# Side-chain swaps in an antibody Fv directed at a DUF4258 protein

The target is a DUF4258 domain-containing protein from the Patescibacteria group, possibly a single domain of it: MKVVFTKHATKKFTDLKLLGVFLSRKKIFSIIDKPLRTDKSSDYPNVIACGELDQTHVILVVYKIEDDIITIITFFPGRKRRYLK

The starting Fv, with heavy (HC) and light (LC) chains each numbered sequentially, is: VH: EVQLVESGGDLVKPGGSLKLSCAASGFTISSYVMSWVRQTPDKRLEWVATINSNGGNTYYPDTVKGRFTISRDNAKNTLYLQMSSLKSEDTAMYYCTRAEVDITRLTVRPGYWGQGTSVTVSS VL: NIMMTQSPSSLAVSAGEKVTMNCKSSQSLSGYHSGSNKLAWYQQKPGQSPKLLIYWGSTRYSGVPDRFTGSGSGTDFTLTISSVQTEDLAVYYCHQTSSTLPFTFGGGTKLEIK

Predicted structure:
């Protein structure tokens, strides 16, 4: 499957870097491939995949799949205690 | 106690250069997002430069990009703003700021401000 | 760029009166994460540096009196001083606090006490 980023998602790398959060496209791909947790209902038809960022934080990746294309809509940090039960 | 003390402001002619300093105490400068914000004579506030807490990435608005350089000296715990090709519209009070960052809310804001150092660009 | 517009540009009131000033952004400052707006208010008294008054739209910074209230959401925000004191003579600035560059401030509202 082909993975593409929205203009907004592409900009997020720079915005998060300013806050001291360094992410790569490779990291985003790894989270989609082997997530810690997946939520397919809260933002349907979008999928929210959860991956590890650091000891207390995760990264939430919002994406959708249409016509064998994965589109990364956005991603953002969150607290582990909120997103991992 | 967090303190930020700016220095190096002066009267300069258009096209000139100037280097501002900000001596920081009460915290380690490299651990924080640091910025320069200027206040023009009409009292408007304008962001002019930021250096992030990791790796020292630097950021500028288009109005100063290519003319101003933010840097820091971790050994002296001091932030700098090197200004070149100065214009009359660069006349302002220049403030050193330490940001408050919240990565989960995705917010960044000046939390501490120095007293400012005055720059006048006039022929 | 997120444009920030403040109104009025200036006002004068008597001590004890209620004051309301407005800040409007060209884009929503409401976060994807609930509970926080990406807006701060700063107070600058004559001859002083700006100081943080309110952040996340409505959270008072430490030491800020209860008479200062921040409210609003989306693109429309308000700073209210419920009973103005003489020491409140200042220029008040709003600031969008998103991590999206460039960082921008409102033009300020000057508060004078009659």
């Amino acid at each position: 499957m082909k993975v593409v980023f929205t203009k907004h998602a592409t900009k997020k790398f720079t915005d998060l870097k300013l806050l001291g959060v360094f992410l790569s496209r490779k990291k985003i791909f790894s989270i989609i491939d082997k997530p810690l947790r997946t939520d397919k209902s809260s933002d349907y038809p979008n999928v929210i995949a959860c991956g590890e960022l650091d000891q207390t934080h995760v990264i939430l990746v919002v994406y959708k799949i249409e016509d064998d294309i994965i589109t990364i809509i956005t991603f953002f940090p969150g607290r582990k205690r909120r997103y991992l039960k | 106690e967090v303190q930020l003390v700016e220095s190096g402001g002066d009267l300069v002619k258009p096209g000139g250069s100037l280097k501002l300093s900000c001596a920081a105490s009460g915290f380690t400068i490299s651990s924080y997002v640091m910025s320069w914000v200027r206040q023009t004579p009409d009292k408007r506030l304008e962001w002019v430069a930021t250096i992030n807490s990791n790796g020292g990435n630097t950021y500028y608005p288009d109005t100063v990009k290519g003319r101003f350089t933010i840097s820091r000296d971790n050994a002296k715990n001091t932030l700098y703003l090197q200004m070149s090709s100065l214009k009359s519209e660069d006349t302002a009070m220049y403030y050193c700021t330490r940001a408050e960052v919240d990565i989960t809310r995705l917010t960044v804001r000046p939390g501490y401000w120095g007293q400012g150092t005055s720059v006048t660009v006039s022929s | 760029n997120i444009m920030m517009t403040q109104s009025p540009s200036s006002l004068a009131v008597s001590a004890g009166e209620k004051v309301t000033m407005n800040c409007k952004s060209s884009q929503s400052l409401s976060g994807y994460h609930s509970g926080s707006n990406k807006l701060a208010w700063y107070q600058q008294k004559p001859g002083q540096s700006p100081k943080l008054l309110i952040y996340w739209g409505s959270t008072r910074y430490s030491g800020v009196p209860d008479r200062f209230t921040g409210s609003g959401s989306g693109t429309d925000f308000t700073l209210t001083i419920s009973s103005v004191q003489t020491e409140d003579l200042a220029v008040y600035y709003c600031h969008q606090t998103s991590s999206t560059l460039p960082f921008t401030f409102g033009g300020g509202t000057k508060l004078e006490i009659k």

Every structure here, and every gain, loss or lack of change, is a computed estimate rather than a measurement.

## CDR-H2 and CDR-L3 along target residues K11 to F22

The HC Y59D variant ranks worse than the starting design, which remains the parent sequence. The tyrosine in CDR-H2 rests against target L18, whereas aspartate makes no lasting contact. HC N52 also loses L18 and its hydrogen bond to the target K17 backbone, although LC S99 gains target D15. A short, charged side chain is probably a poor substitute for a ring covering an exposed leucine.

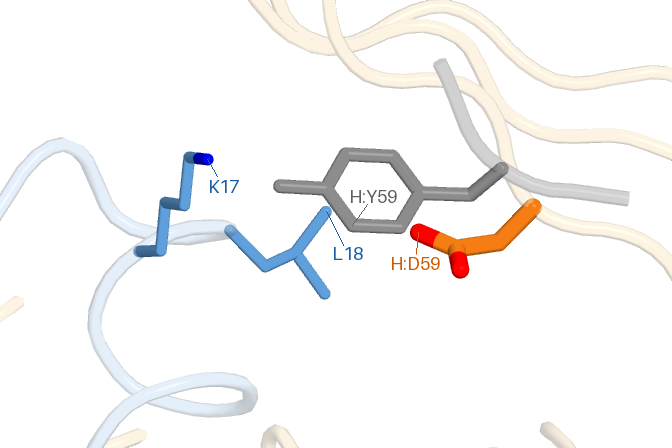
HC Y59D near target K17 and L18, with the old side chain gray, the new one orange and target residues blue. Each close-up shows one of several predicted models, with close polar atoms joined by dashes; the description keeps to bonds found in a majority of the models.

HC S53E is far inferior by the score. The serine only grazes target G20, and with glutamate the complex cannot be modelled reliably. A longer, charged residue may not fit beside this target loop, but the contacts do not establish a cause.

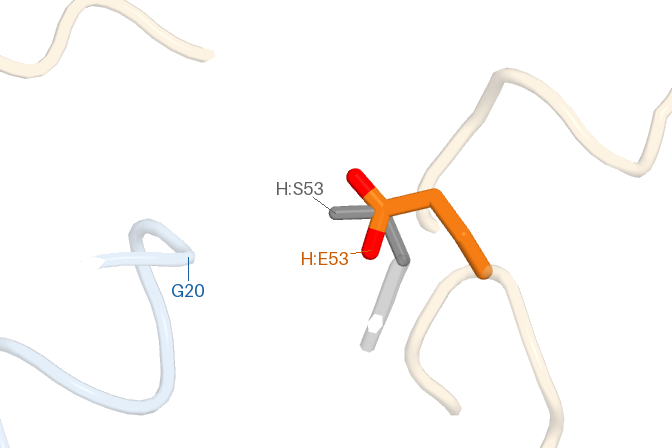
HC S53E beside target G20.

With LC T100I, the Fv is expected to be a weaker binder. The CDR-L3 threonine lies at the fringe of target K11 and D15, while isoleucine engages D15, L18 and L19. Some contacts appear elsewhere, but LC S99 loses target L19, LC F103 loses L18 and HC I103 loses H57. The isoleucine seems to displace its neighbours, and it offers the charged target residues no polar partner.

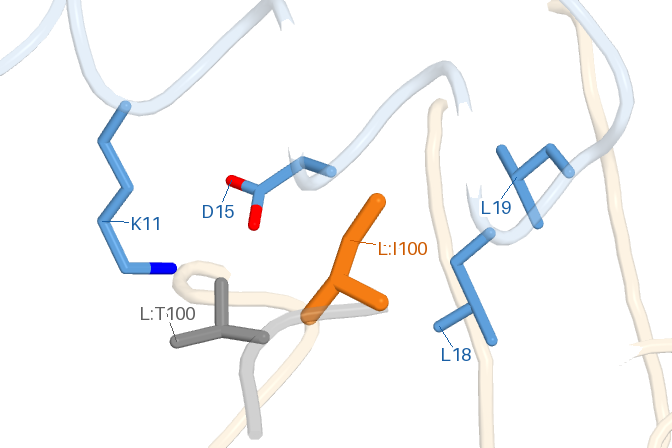
LC T100I with target K11, D15, L18 and L19.

HC N54R ranks about level with the parent sequence and is not kept. Arginine retains the contact with target F22 but gives up asparagine's hydrogen bond to the G20 backbone, suggesting that this bond contributes little.

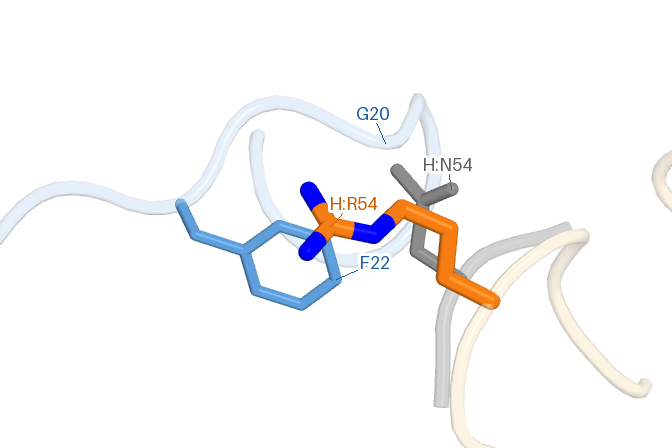
HC N54R next to target G20 and F22.

The LC S99P variant ranks better and becomes the parent sequence. Serine touches target L19, and proline lies against both L19 and D15. LC T100 gains a hydrogen bond to target K11, HC L106 reaches L16 and LC Y32 reaches T74, while HC N57 leaves K17. Proline's nonpolar ring suits the leucine, and its restricted backbone may hold CDR-L3 in a useful position against the helix.

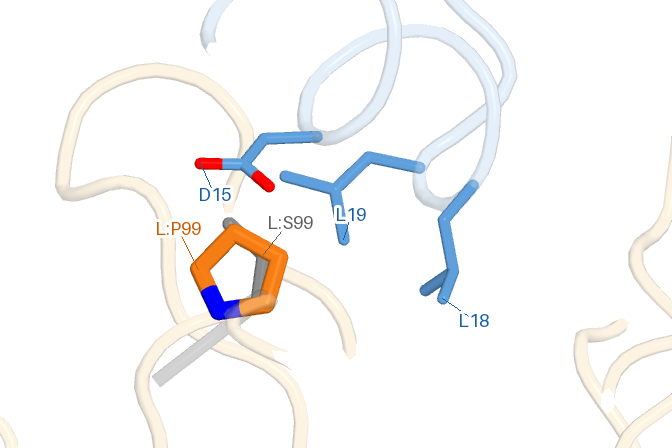
LC S99P with target D15, L18 and L19.

## CDR-H3 around target L19 and P77

HC V101A is equivalent by the score, so valine stays. Alanine largely withdraws from target L19, but HC I103 picks up that leucine and HC N54 settles against target G20, which may offset the loss.

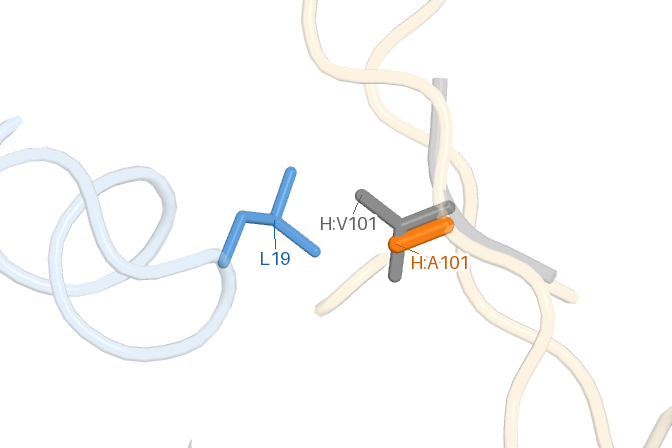
HC V101A near target L19.

HC T107A also leaves the ranking essentially unchanged and is set aside. Both side chains only skim target L19, so the threonine hydroxyl appears dispensable. Elsewhere, HC N57 regains target K17 and LC Y32 loses T74.

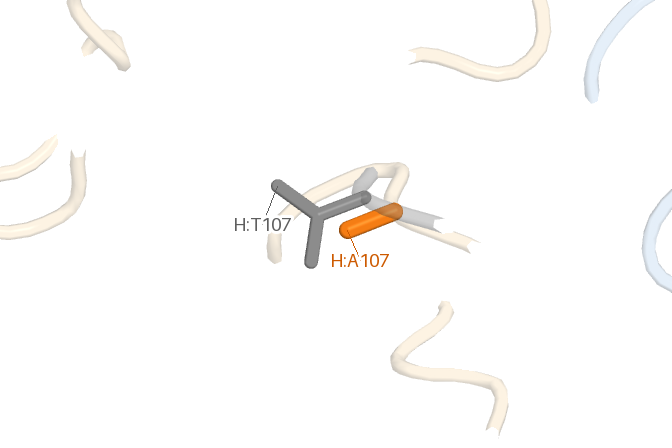
HC T107A, with no target residue near enough to draw.

The HC V108F variant is expected to bind more weakly than the parent sequence. Phenylalanine meets target L19 just as valine does, but HC L106 shifts from target L16 to L19, HC N52 loses L18 and LC Y32 loses T74. The larger ring probably disturbs the surrounding fit.

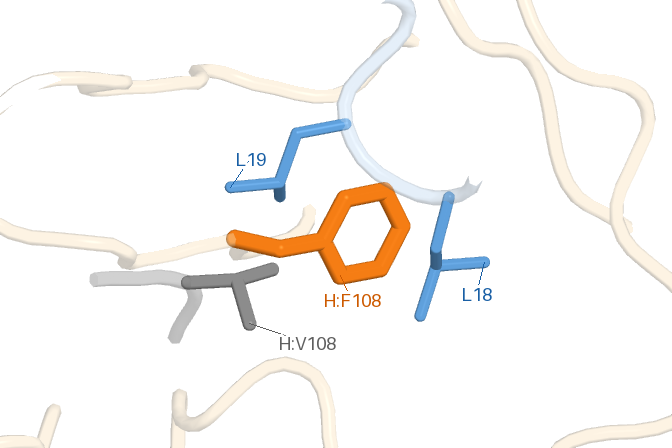
HC V108F with target L18 and L19.

HC T107D ranks alongside the parent sequence and is not adopted. Aspartate stays as peripheral to target L19 as threonine, which plausibly explains why a charge is tolerated here.

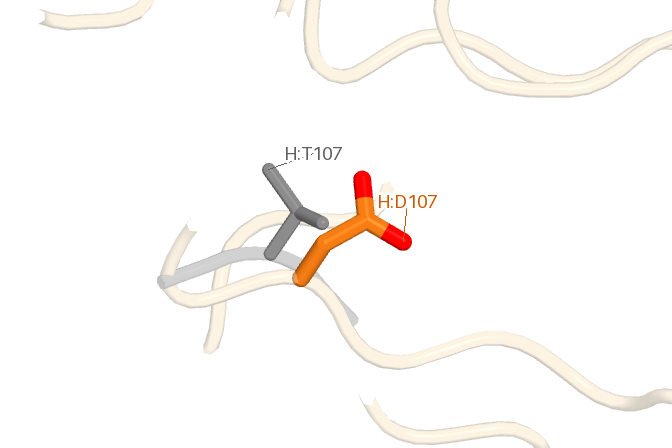
HC T107D, with no target residue within drawing range.

HC V101F is inferior by the score. The ring keeps valine's contact with target L19 and finds no new partner, while HC N52 loses target L18. Since alanine is tolerated at this position, excess bulk is the likely problem.

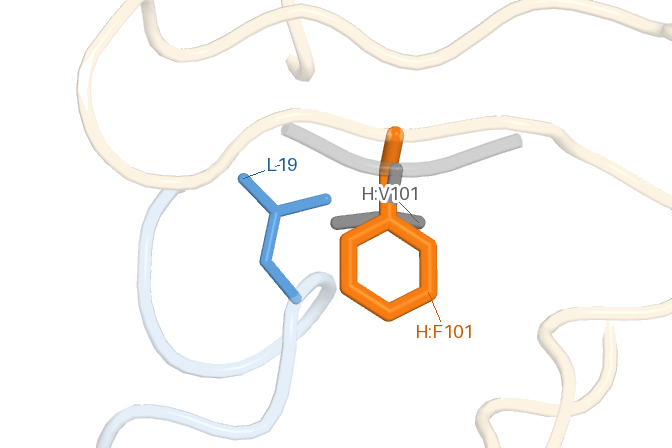
HC V101F against target L19.

For HC T107V, predicted binding is about the same, and threonine is retained. Valine likewise only brushes target L19, and LC Y32 loses target T74. With three neutral swaps, this position seems to have little role in recognition.

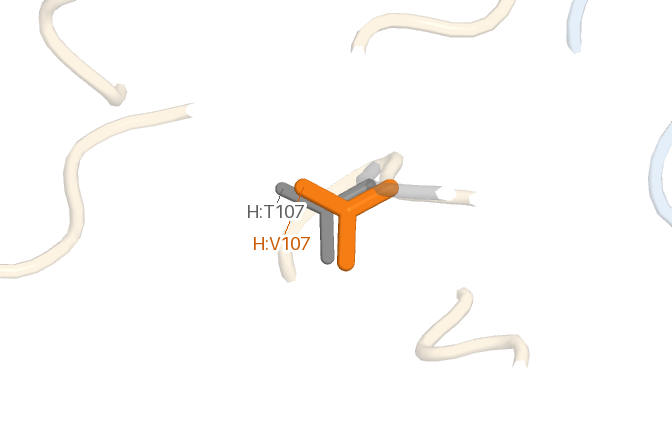
HC T107V, shown without target residues because none lies close enough.

The HC I103F variant ranks far worse. Isoleucine sits among target V21, H57 and P77; phenylalanine keeps V21 and P77 but trades H57 for L19. That modest change does not explain so large a penalty, although a flat, rigid ring may fit poorly where a branched aliphatic chain is accommodated.

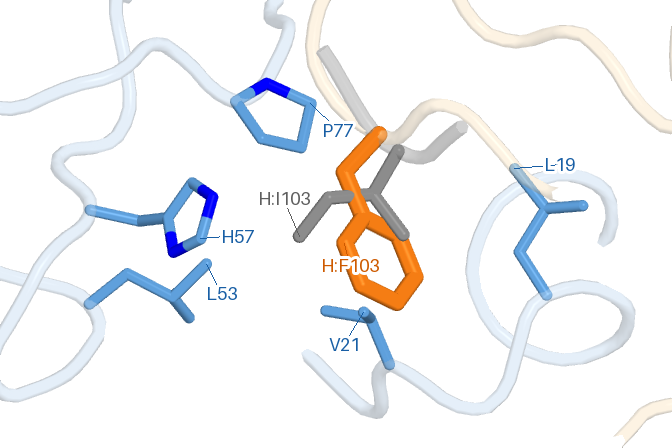
HC I103F among target L19, V21, L53, H57 and P77.

## Contacts from both chains with the target's helices and strands

HC N52L is comparable by the score and is not carried forward. Leucine replaces the hydrogen bond to the target K17 backbone with nonpolar contact and still touches L18. Nearby, LC P99 gains target L18 as LC F103 loses it, HC L106 moves from L16 to L19, and LC Y32 leaves T74. The gains and losses appear to balance.

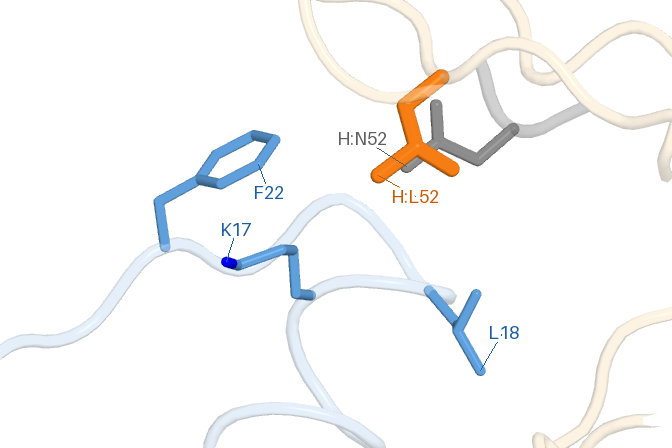
HC N52L with target K17, L18 and F22.

LC H33W ranks about the same, so histidine remains in CDR-L1. Either ring lies against target F76, and the larger surface of tryptophan brings no additional partner.

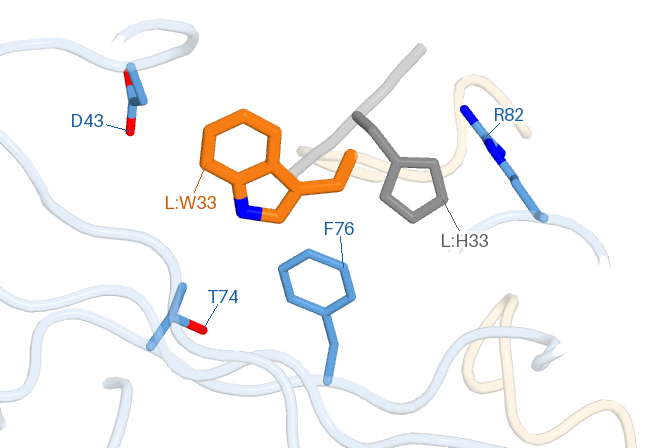
LC H33W near target D43, T74, F76 and R82.

HC L106E is superior by the score and joins LC S99P in the parent sequence. The CDR-H3 leucine touches target K12 and L16; glutamate forms a salt bridge with K12, keeps L16 and reaches P77. Its methylene groups can evidently preserve nonpolar contact while the carboxylate pairs with the lysine, a likely source of the gain. HC V108 also acquires target L18, and LC T100 a hydrogen bond to D15. These changes come despite lost contacts between HC I103 and target H57, LC Y32 and T74, and LC H33 and F76.

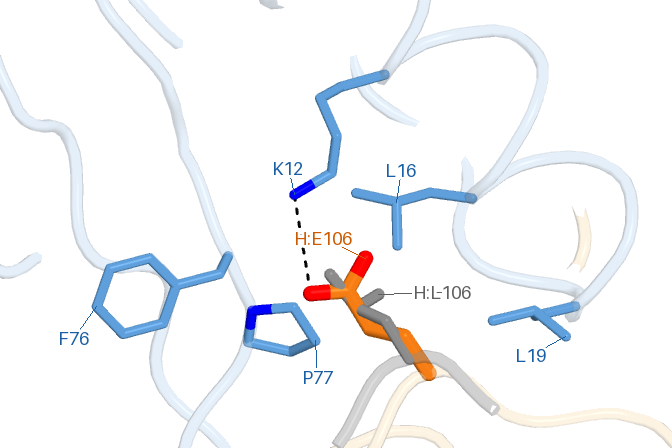
HC L106E with target K12, L16, L19, F76 and P77.

The LC T100S variant is expected to bind about as well as the parent sequence and is not kept. Threonine now leans on target K11 and hydrogen-bonds to both K11 and D15, whereas serine keeps only the K11 bond. Together with the isoleucine result on the earlier background, this suggests that a small hydroxyl-bearing residue suffices.

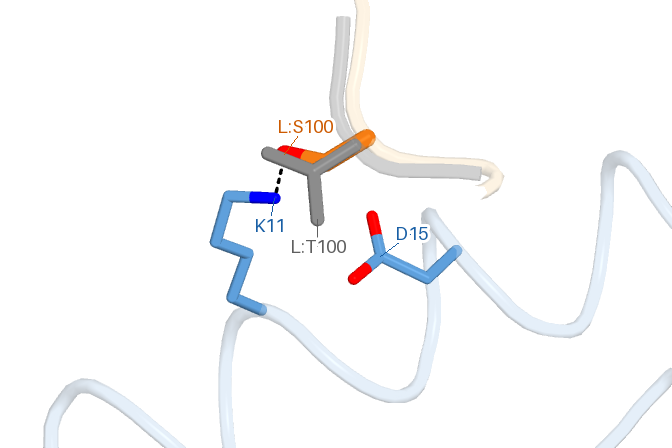
LC T100S beside target K11 and D15.

## The interface as a whole

The best design carries HC L106E + LC S99P, ranks far better than the start and has a confidently predicted interface: VH: EVQLVESGGDLVKPGGSLKLSCAASGFTISSYVMSWVRQTPDKRLEWVATINSNGGNTYYPDTVKGRFTISRDNAKNTLYLQMSSLKSEDTAMYYCTRAEVDITRETVRPGYWGQGTSVTVSS VL: NIMMTQSPSSLAVSAGEKVTMNCKSSQSLSGYHSGSNKLAWYQQKPGQSPKLLIYWGSTRYSGVPDRFTGSGSGTDFTLTISSVQTEDLAVYYCHQTSPTLPFTFGGGTKLEIK

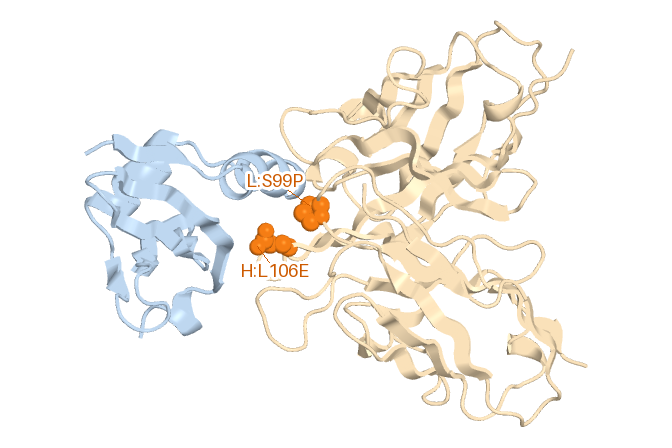
The final complex, with the target pale blue, the Fv pale orange and the side chains that differ from the start as orange spheres.

The predictions favor close nonpolar coverage of target L18 and L19. HC N52, Y59 and V108 and LC L101 and F103 surround L18, while HC V101, HC V108 and LC P99 meet L19. Within this patch they prefer tyrosine to aspartate at HC 59, proline to serine at LC 99, and compact side chains at HC 101 and 108. Beside it, the branched HC I103 is favored against target V21 and P77.

The charged residues of the helix are best met by polar partners: glutamate at HC 106 for target K12, and threonine or serine at LC 100 for K11. HC 107 accepts varied chemistry, and HC N52L, HC N54R and LC H33W are tolerated without benefit. The predictions argue against phenylalanine at HC 101 or 108, isoleucine at LC 100 and, most strongly, glutamate at HC 53 and phenylalanine at HC 103.